The target is the ATP-dependent Clp protease adapter protein ClpS from Rhodobacterales.

Target sequence (residues named without a prefix): MALPLGNTRSMLSNVTLMADRKDNDDNDVGVALDVKPKTKRPPLYKVMILNDDFTPMEFVVMVLERFFGMSHAQSFELMLTVHKKGLAVVGVYSHEIAETKVAQVMDFAQRHQHPLQCTMEKE

Starting antibody Fv (heavy chain H: and light chain L:, each numbered sequentially): VH: QVQLQESGPGLVKPSETLSLTCTVSGGSVNSRNSFLGWIRQPPGKGLEWIGSIHYSGTTFYNPSLKSRVTISVDTSKNQFSLKMNSMTAADTAVYYCARPDRGIQRSGDEYYVKEKDYWGQGTLVTVSS VL: QSALTQPPSVSGAPGQRVAISCTGSSASVDGPFRVHWYQQLPRTAPKLLIYGNSNRASGVPDRFSGSQSGTSASLVITGLQPEDEADYFCQSTDFSTRAKVFGTGTKVTVL

Here is the predicted structure of the unmutated complex.
Amino acid sequence: MALPLGNTRSMLSNVTLMADRKDNDDNDVGVALDVKPKTKRPPLYKVMILNDDFTPMEFVVMVLERFFGMSHAQSFELMLTVHKKGLAVVGVYSHEIAETKVAQVMDFAQRHQHPLQCTMEKE
Amino acid sequence: QVQLQESGPGLVKPSETLSLTCTVSGGSVNSRNSFLGWIRQPPGKGLEWIGSIHYSGTTFYNPSLKSRVTISVDTSKNQFSLKMNSMTAADTAVYYCARPDRGIQRSGDEYYVKEKDYWGQGTLVTVSS
Amino acid sequence: QSALTQPPSVSGAPGQRVAISCTGSSASVDGPFRVHWYQQLPRTAPKLLIYGNSNRASGVPDRFSGSQSGTSASLVITGLQPEDEADYFCQSTDFSTRAKVFGTGTKVTVL
Repeated sequence: MALPLGNTRSMLSNVTLMADRKDNDDNDVGVALDVKPKTKRPPLYKVMILNDDFTPMEFVVMVLERFFGMSHAQSFELMLTVHKKGLAVVGVYSHEIAETKVAQVMDFAQRHQHPLQCTMEKE
Repeated sequence: QVQLQESGPGLVKPSETLSLTCTVSGGSVNSRNSFLGWIRQPPGKGLEWIGSIHYSGTTFYNPSLKSRVTISVDTSKNQFSLKMNSMTAADTAVYYCARPDRGIQRSGDEYYVKEKDYWGQGTLVTVSS
Repeated sequence: QSALTQPPSVSGAPGQRVAISCTGSSASVDGPFRVHWYQQLPRTAPKLLIYGNSNRASGVPDRFSGSQSGTSASLVITGLQPEDEADYFCQSTDFSTRAKVFGTGTKVTVL
């Protein structure tokens, strides 16, 4: 089940099986009855695609399909969001997975000589 | 504050090579989310894009000018440059350097793009015998 | 090689609405037409006004708006002010050549 993105549609993601199980359960030995919640999750990161004037729209669609598992219709809608708003959130992941996705997209774009930018920011 | 300043000769003889430099201050030529570009405007006429260079080193050139244009970056001097071979009277124009910048900003739970572009004041290049 | 066609001039009285069209020379299957708008005041460098069809650049007043449909884009100025008297250029990308293309330019006159 994907987390909702900023531009609406749910995206299926078992985004971080590891993150969901581990880091937000801060129920350690000696925990006081206390003033703070004991469950913490590791921070999640939004992966985003940025607009530019040179990357073809069909390349953006291909990136979304190949690296983010989107249908063609979802990819086209998000490509239009990038076009209209200047960026779109394309997934939400643990830090490590987000870094991998960003690196994969950036390497793929560079090898195809497109200046497409992909970045990550804390949710 | 990012500022751009063109420098180079104002007069070039026909068939010679134009060499212009754009110095960037208040920011780096290696900004990840920007392009470094050259645009020209013949007196009293419209704008013509010459070319751009991306942080990755990828270059894009106007096809009608590509055979005689080179854009390069000198990161040690925080400059980028234009060389244009075989100048003719038709190349007389104001030459601008420009840098569109894209920043990501956060408002609440949403991220959005804020765009700002920076242009030099332009430098007139006249091609005359 | 595609040109972006703009009307050579438009005019309006202060407070009026003017619209500037920007039209591509051919239909394309490459995707939606994406247009930026620049304002050029006399003897100054161009200034980004609208990016990506409809997004206002930093510091641009709400009376400037952009839209796009098919191979055509429009810049609308409502509440026309004397300081809006300038040349306006649209700009897009020809993806077949990966080249930026400027429109022919429109002079806005405030009467």

All structures here are predicted, and every effect on binding is computed from their interfaces rather than measured.

## H:R106W

What happens when H:R106W puts a tryptophan into CDR-H3? The calculation strongly disfavors it, and the starting design remains the running best. The arginine only grazes target K122 and E123, yet the mutant cannot be placed reliably on ClpS. Such faint contacts do not explain so large a loss.

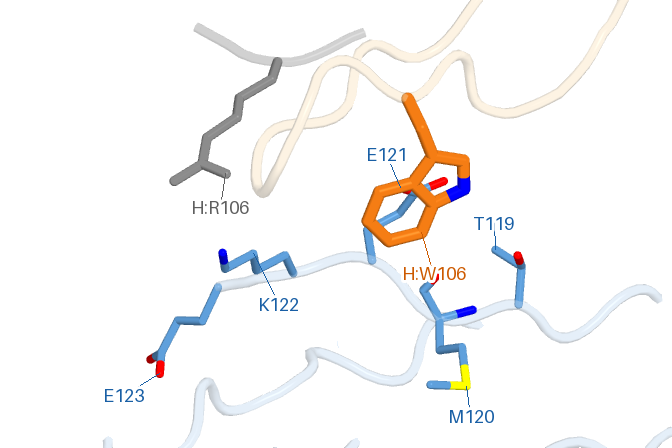
H:R106W overlaid on the earlier pose near target T119 to E123, with the old side chain gray, the new one orange and target residues blue. In every panel, a dashed line is a polar contact in that particular model; the text counts only contacts that most of the models share.

## L:R98H

Can histidine stand in for arginine in CDR-L3, as L:R98H? This mutant scores far below the running best. The arginine hydrogen-bonds to target H114 and the backbone of Q113, whereas the mutant has no dependable binding mode. The shorter histidine probably cannot reach the same partners.

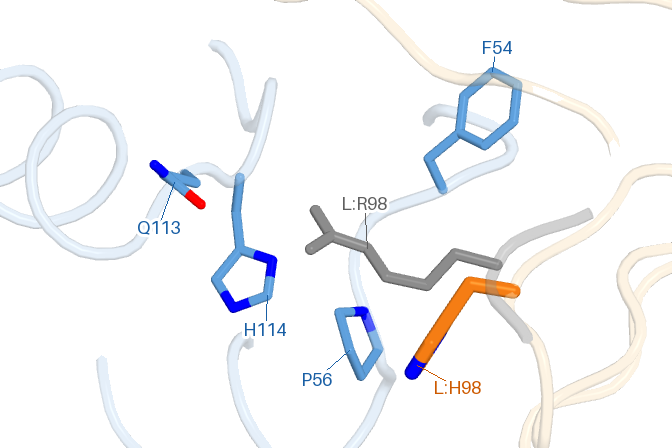
L:R98H overlaid on the earlier pose, with target F54, P56, Q113 and H114.

## L:R34G and L:H36G

How does CDR-L1 respond to L:R34G with L:H36G? The pair is predicted to weaken binding. L:R34 hydrogen-bonds to target N51 and the D52 backbone and rests against H83, while L:H36 bonds to D53. Neither glycine keeps a lasting contact, and the binder shifts. New contacts elsewhere apparently fail to compensate, though the two mutations cannot be judged separately.

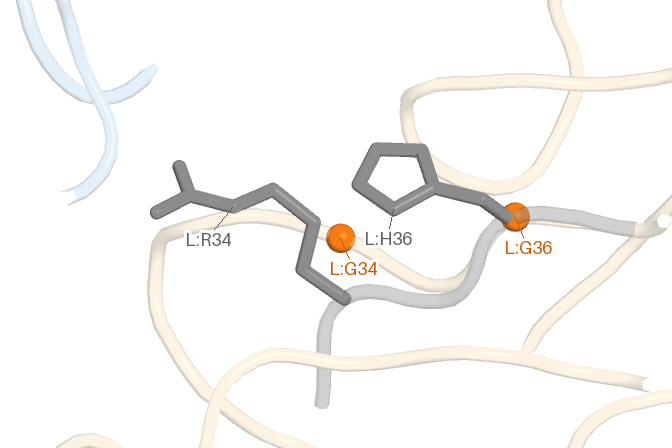
L:R34G and L:H36G, with the old binder overlaid on the new pose and no target residue near enough to draw.

## L:N53H

What does L:N53H do in CDR-L2? It scores about level with the running best and is not kept. Neither asparagine nor histidine engages ClpS consistently, which probably explains the indifference.

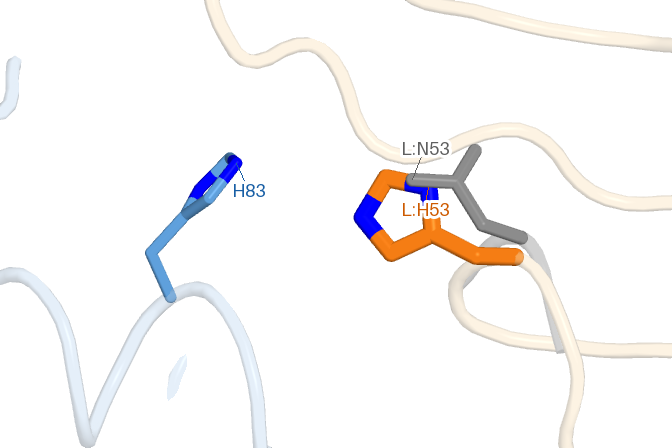
L:N53H near target H83, with the old binder overlaid on the new pose.

## H:R106I

How does a branched, nonpolar side chain fare in CDR-H3, as H:R106I? Binding is predicted to weaken sharply. As with tryptophan, the glancing contacts with target K122 and E123 give way to an uncertain pose. Tryptophan's bulk alone therefore seems an insufficient explanation.

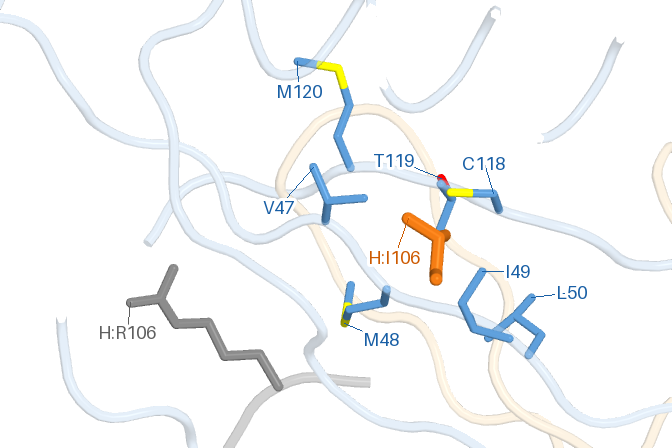
H:R106I overlaid on the earlier pose, with target V47 to L50 and C118 to M120.

## H:I104E and H:Y112N

What if CDR-H3 becomes more polar through H:I104E and H:Y112N? The mutant is heavily disfavored by the calculation, which finds no convincing complex. H:I104 lies on target M48, L50, L87 and T119, while H:Y112 merely brushes L87. Burying a charge on these largely nonpolar strand residues is the likely cost, although neither mutation is tested alone.

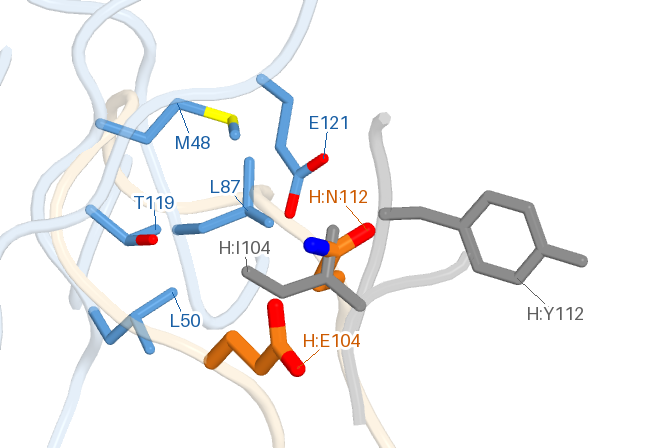
H:I104E and H:Y112N overlaid on the earlier pose, with target M48, L50, L87, T119 and E121.

## H:S56R

What comes of lengthening a CDR-H2 side chain with H:S56R? It scores above the starting design and becomes the running best. Serine hardly reaches target Q110, but arginine lies along M106 and Q110 and hydrogen-bonds to Q110 and the M106 backbone. Its length and polar tip appear to bring this helix within reach.

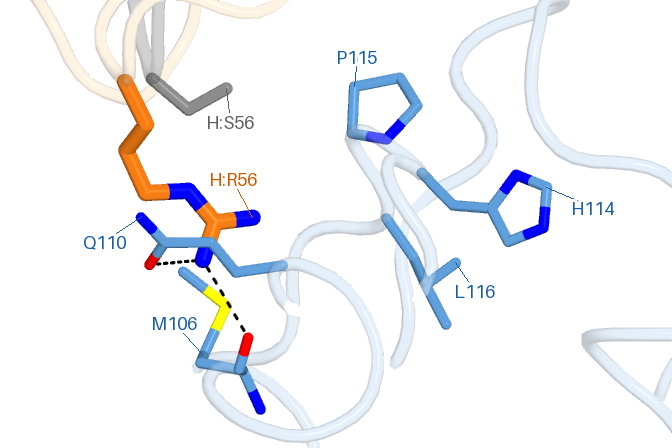
H:S56R with target M106, Q110, H114 and P115.

## H:P100E

How does H:P100E, near the base of CDR-H3, compare? The calculation favors it, and it joins H:R56 in the running best. Proline makes no regular contact, and glutamate sits near target D53, where like charges should repel. However, H:R102 gains a salt bridge to D53. The benefit may be indirect, through a change in how the loop presents that arginine.

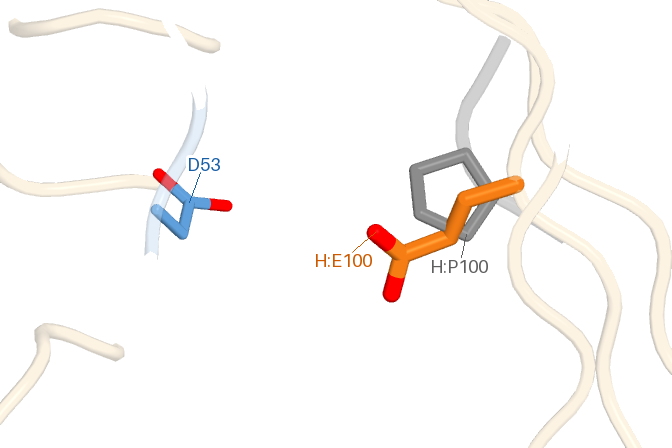
H:P100E with target D53.

## L:K100Y

Does CDR-L3 suit an aromatic ring, as in L:K100Y? The mutant scores below the running best. Lysine touches target F54, while tyrosine touches both F54 and D53, and the pose moves. Losing a positive charge near acidic D53 may cost more than the extra packing returns.

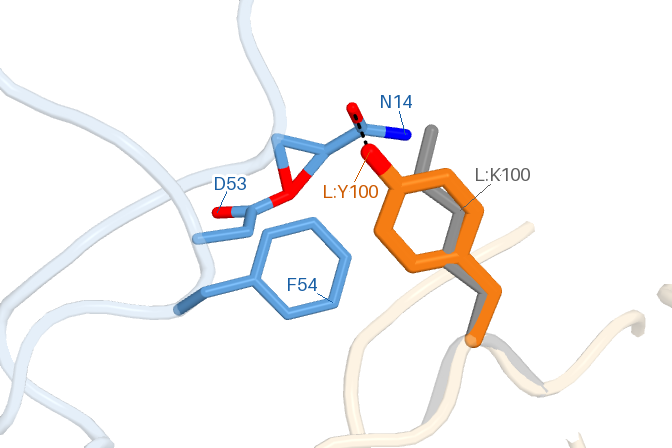
L:K100Y with target N14, D53 and F54, the old binder overlaid on the new pose.

## H:R106D

What about reversing a CDR-H3 charge with H:R106D? Predicted binding is much weaker. Arginine skims target K122, and aspartate holds no lasting contact. Aromatic, aliphatic and acidic replacements all fare badly, suggesting that arginine itself matters, for reasons the contacts do not reveal.

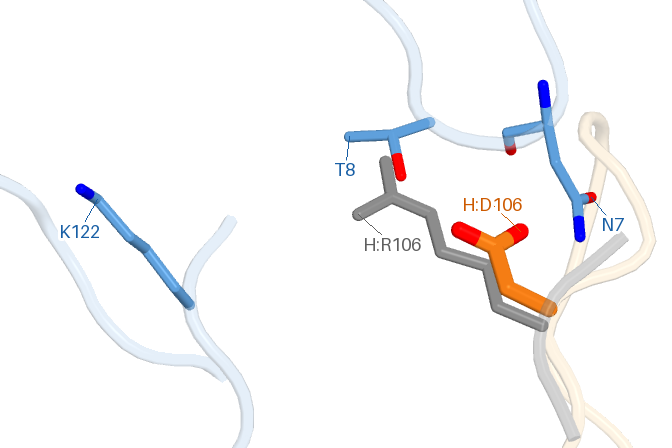
H:R106D with target N7, T8 and K122.

## H:I104Y and H:Y111F

What follows when CDR-H3 takes H:I104Y and H:Y111F together? They are predicted to strengthen binding, and both enter the running best. H:Y104 keeps isoleucine's contacts with target M48, L50 and L87, adding packing and hydrogen bonds to T119 and E121. H:F111 stays against M48, L87 and E121 but loses K46. Tyrosine at H:104 seems well matched to a greasy patch with a polar rim, though the gain belongs to the pair.

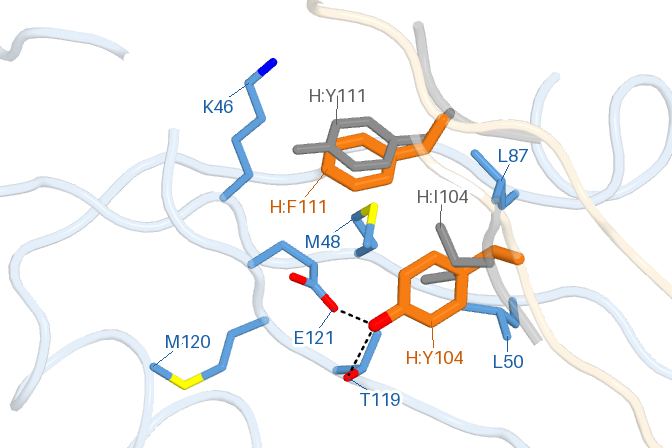
H:I104Y and H:Y111F with target K46, M48, L50, L87, T119 and E121.

## H:F60V

Will a smaller hydrophobic residue serve in CDR-H2, as H:F60V? This mutant falls far below the running best in the calculation. Phenylalanine spans target F54 and P115, whereas valine reaches only F54. Framework residue H:W49 also loses F54, and H:N33 and H:Y55 lose interactions with Q117. The ring probably seats its neighbours as well as bridging the target's loops.

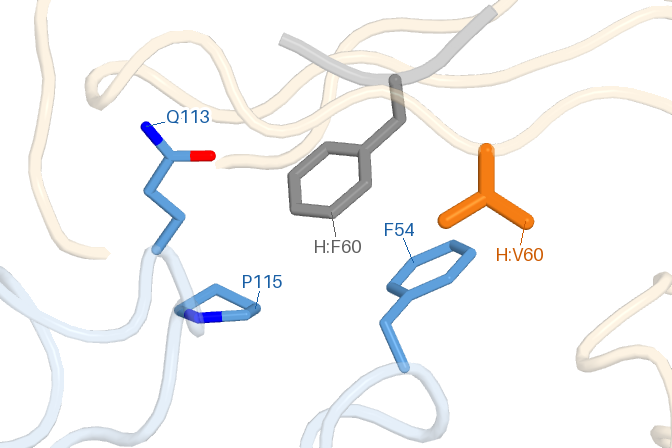
H:F60V with target F54, Q113 and P115.

## L:R98D

How is an acid received in CDR-L3, with L:R98D? It is strongly disfavored by the calculation. The hydrogen bonds to target H114 and the Q113 backbone disappear, leaving a faint touch on F54. Together with the histidine result, this suggests a need for arginine's reach and hydrogen-bond donors.

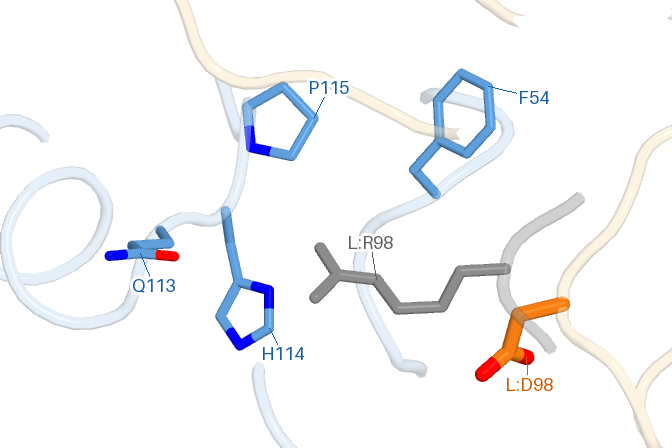
L:R98D with target F54, Q113, H114 and P115.

## H:D109E

Does the extra methylene of H:D109E matter in CDR-H3? Predicted binding is essentially unchanged, and the running best keeps aspartate. Both residues hydrogen-bond to target K46 through their own backbone, so side-chain length plausibly counts for little.

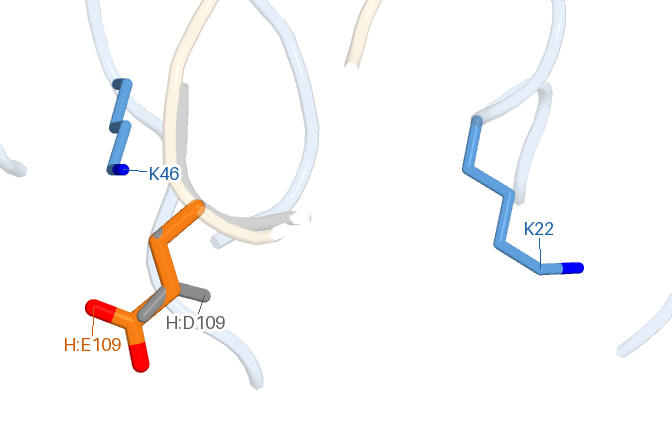
H:D109E with target K22 and K46.

## H:R56D

What does the charge reversal H:R56D bring to CDR-H2? It scores below the running best. By now the arginine lies against target M106 and Q110 and forms a salt bridge with D107. Aspartate only grazes Q110 and H114, and seems both too short and unsuitably charged for this helix.

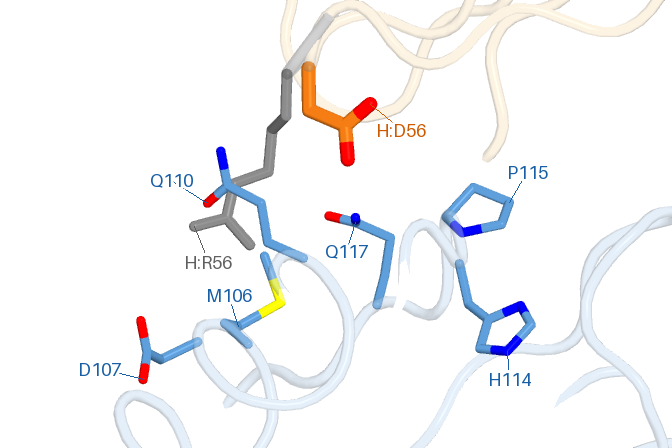
H:R56D with target M106, D107, Q110 and H114.

## H:R32T

And in CDR-H1, what is the effect of H:R32T? It is predicted to weaken binding greatly. Arginine brushes target M106 and Q117, and threonine only Q117, a difference too small to explain the result. Elsewhere, H:R56 loses its backbone hydrogen bond to Q110, and H:Y104 loses its L50 packing and T119 bond, hinting at an indirect role.

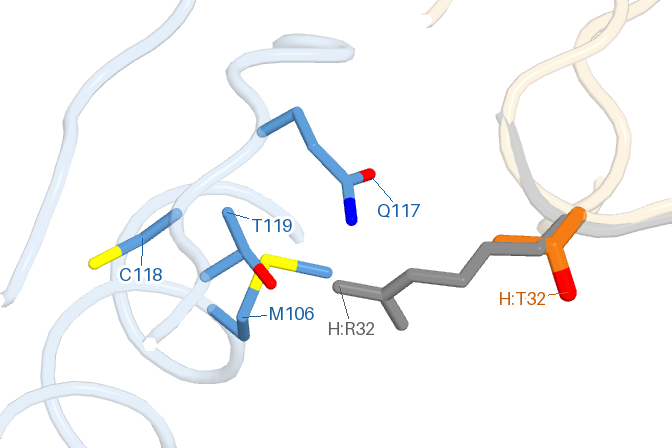
H:R32T with target M106, Q117, C118 and T119.

## H:Y104L and H:D109S

Where do H:Y104L and H:D109S leave CDR-H3? The calculation disfavors the pair, so the running best stands. Serine preserves the backbone bond to target K46. Leucine keeps M48 and E121 but gives up L50, L87, T119 and tyrosine's hydrogen bonds. That makes H:Y104L the likelier cause, although it is not isolated.

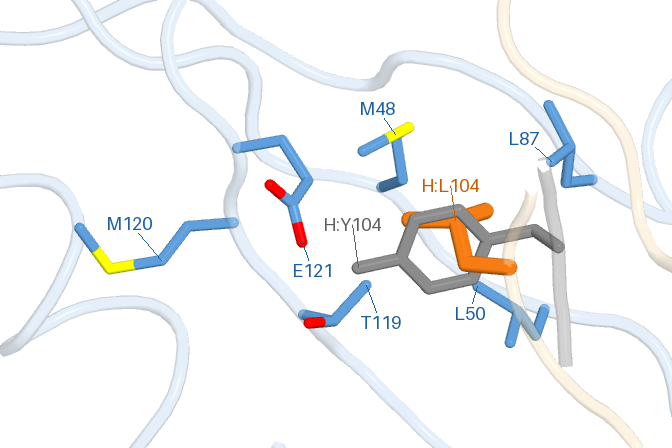
H:Y104L with target M48, L50, L87, T119 and E121.

## What ClpS wants from a binder

The best design overall carries H:S56R, H:P100E, H:I104Y and H:Y111F. It scores far above the start, with a confidently predicted interface.

Final sequence: VH: QVQLQESGPGLVKPSETLSLTCTVSGGSVNSRNSFLGWIRQPPGKGLEWIGSIHYRGTTFYNPSLKSRVTISVDTSKNQFSLKMNSMTAADTAVYYCAREDRGYQRSGDEFYVKEKDYWGQGTLVTVSS VL: QSALTQPPSVSGAPGQRVAISCTGSSASVDGPFRVHWYQQLPRTAPKLLIYGNSNRASGVPDRFSGSQSGTSASLVITGLQPEDEADYFCQSTDFSTRAKVFGTGTKVTVL

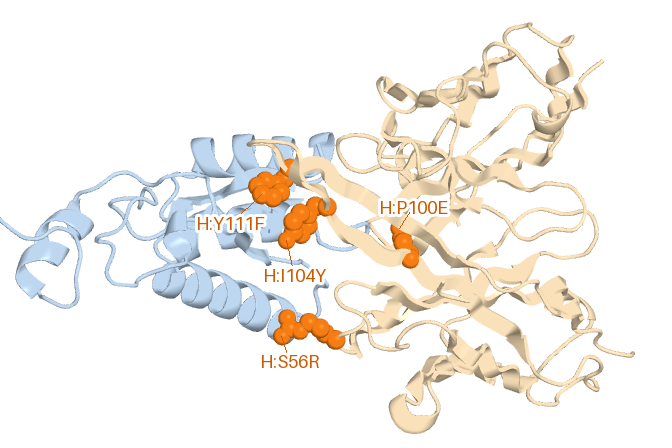
The final complex, with ClpS pale blue, the binder pale orange and side chains that differ from the start as orange spheres.

The predictions favor aromatic rings on two surfaces. The target's strand patch of M48, L50 and L87 takes H:Y104 and H:F111, favored as a pair, with tyrosine also bonding to T119 and E121. Target loop residues F54 and P115 take H:F60, alongside H:F35, H:W49 and H:H54.

Around these, the predictions favor long hydrogen-bond donors: H:R56 at the helix bearing M106, D107 and Q110, and L:R98 at Q113 and H114. Target D53 is met by H:R102, L:R34 and L:H36, perhaps with indirect help from H:E100.

They argue against shortening these contact side chains, placing acids at H:56 or L:98 and probably H:104, or putting tyrosine at L:100. They also favor keeping H:R32 and H:R106 despite their sparse contacts, while L:N53H and H:D109E make little computed difference.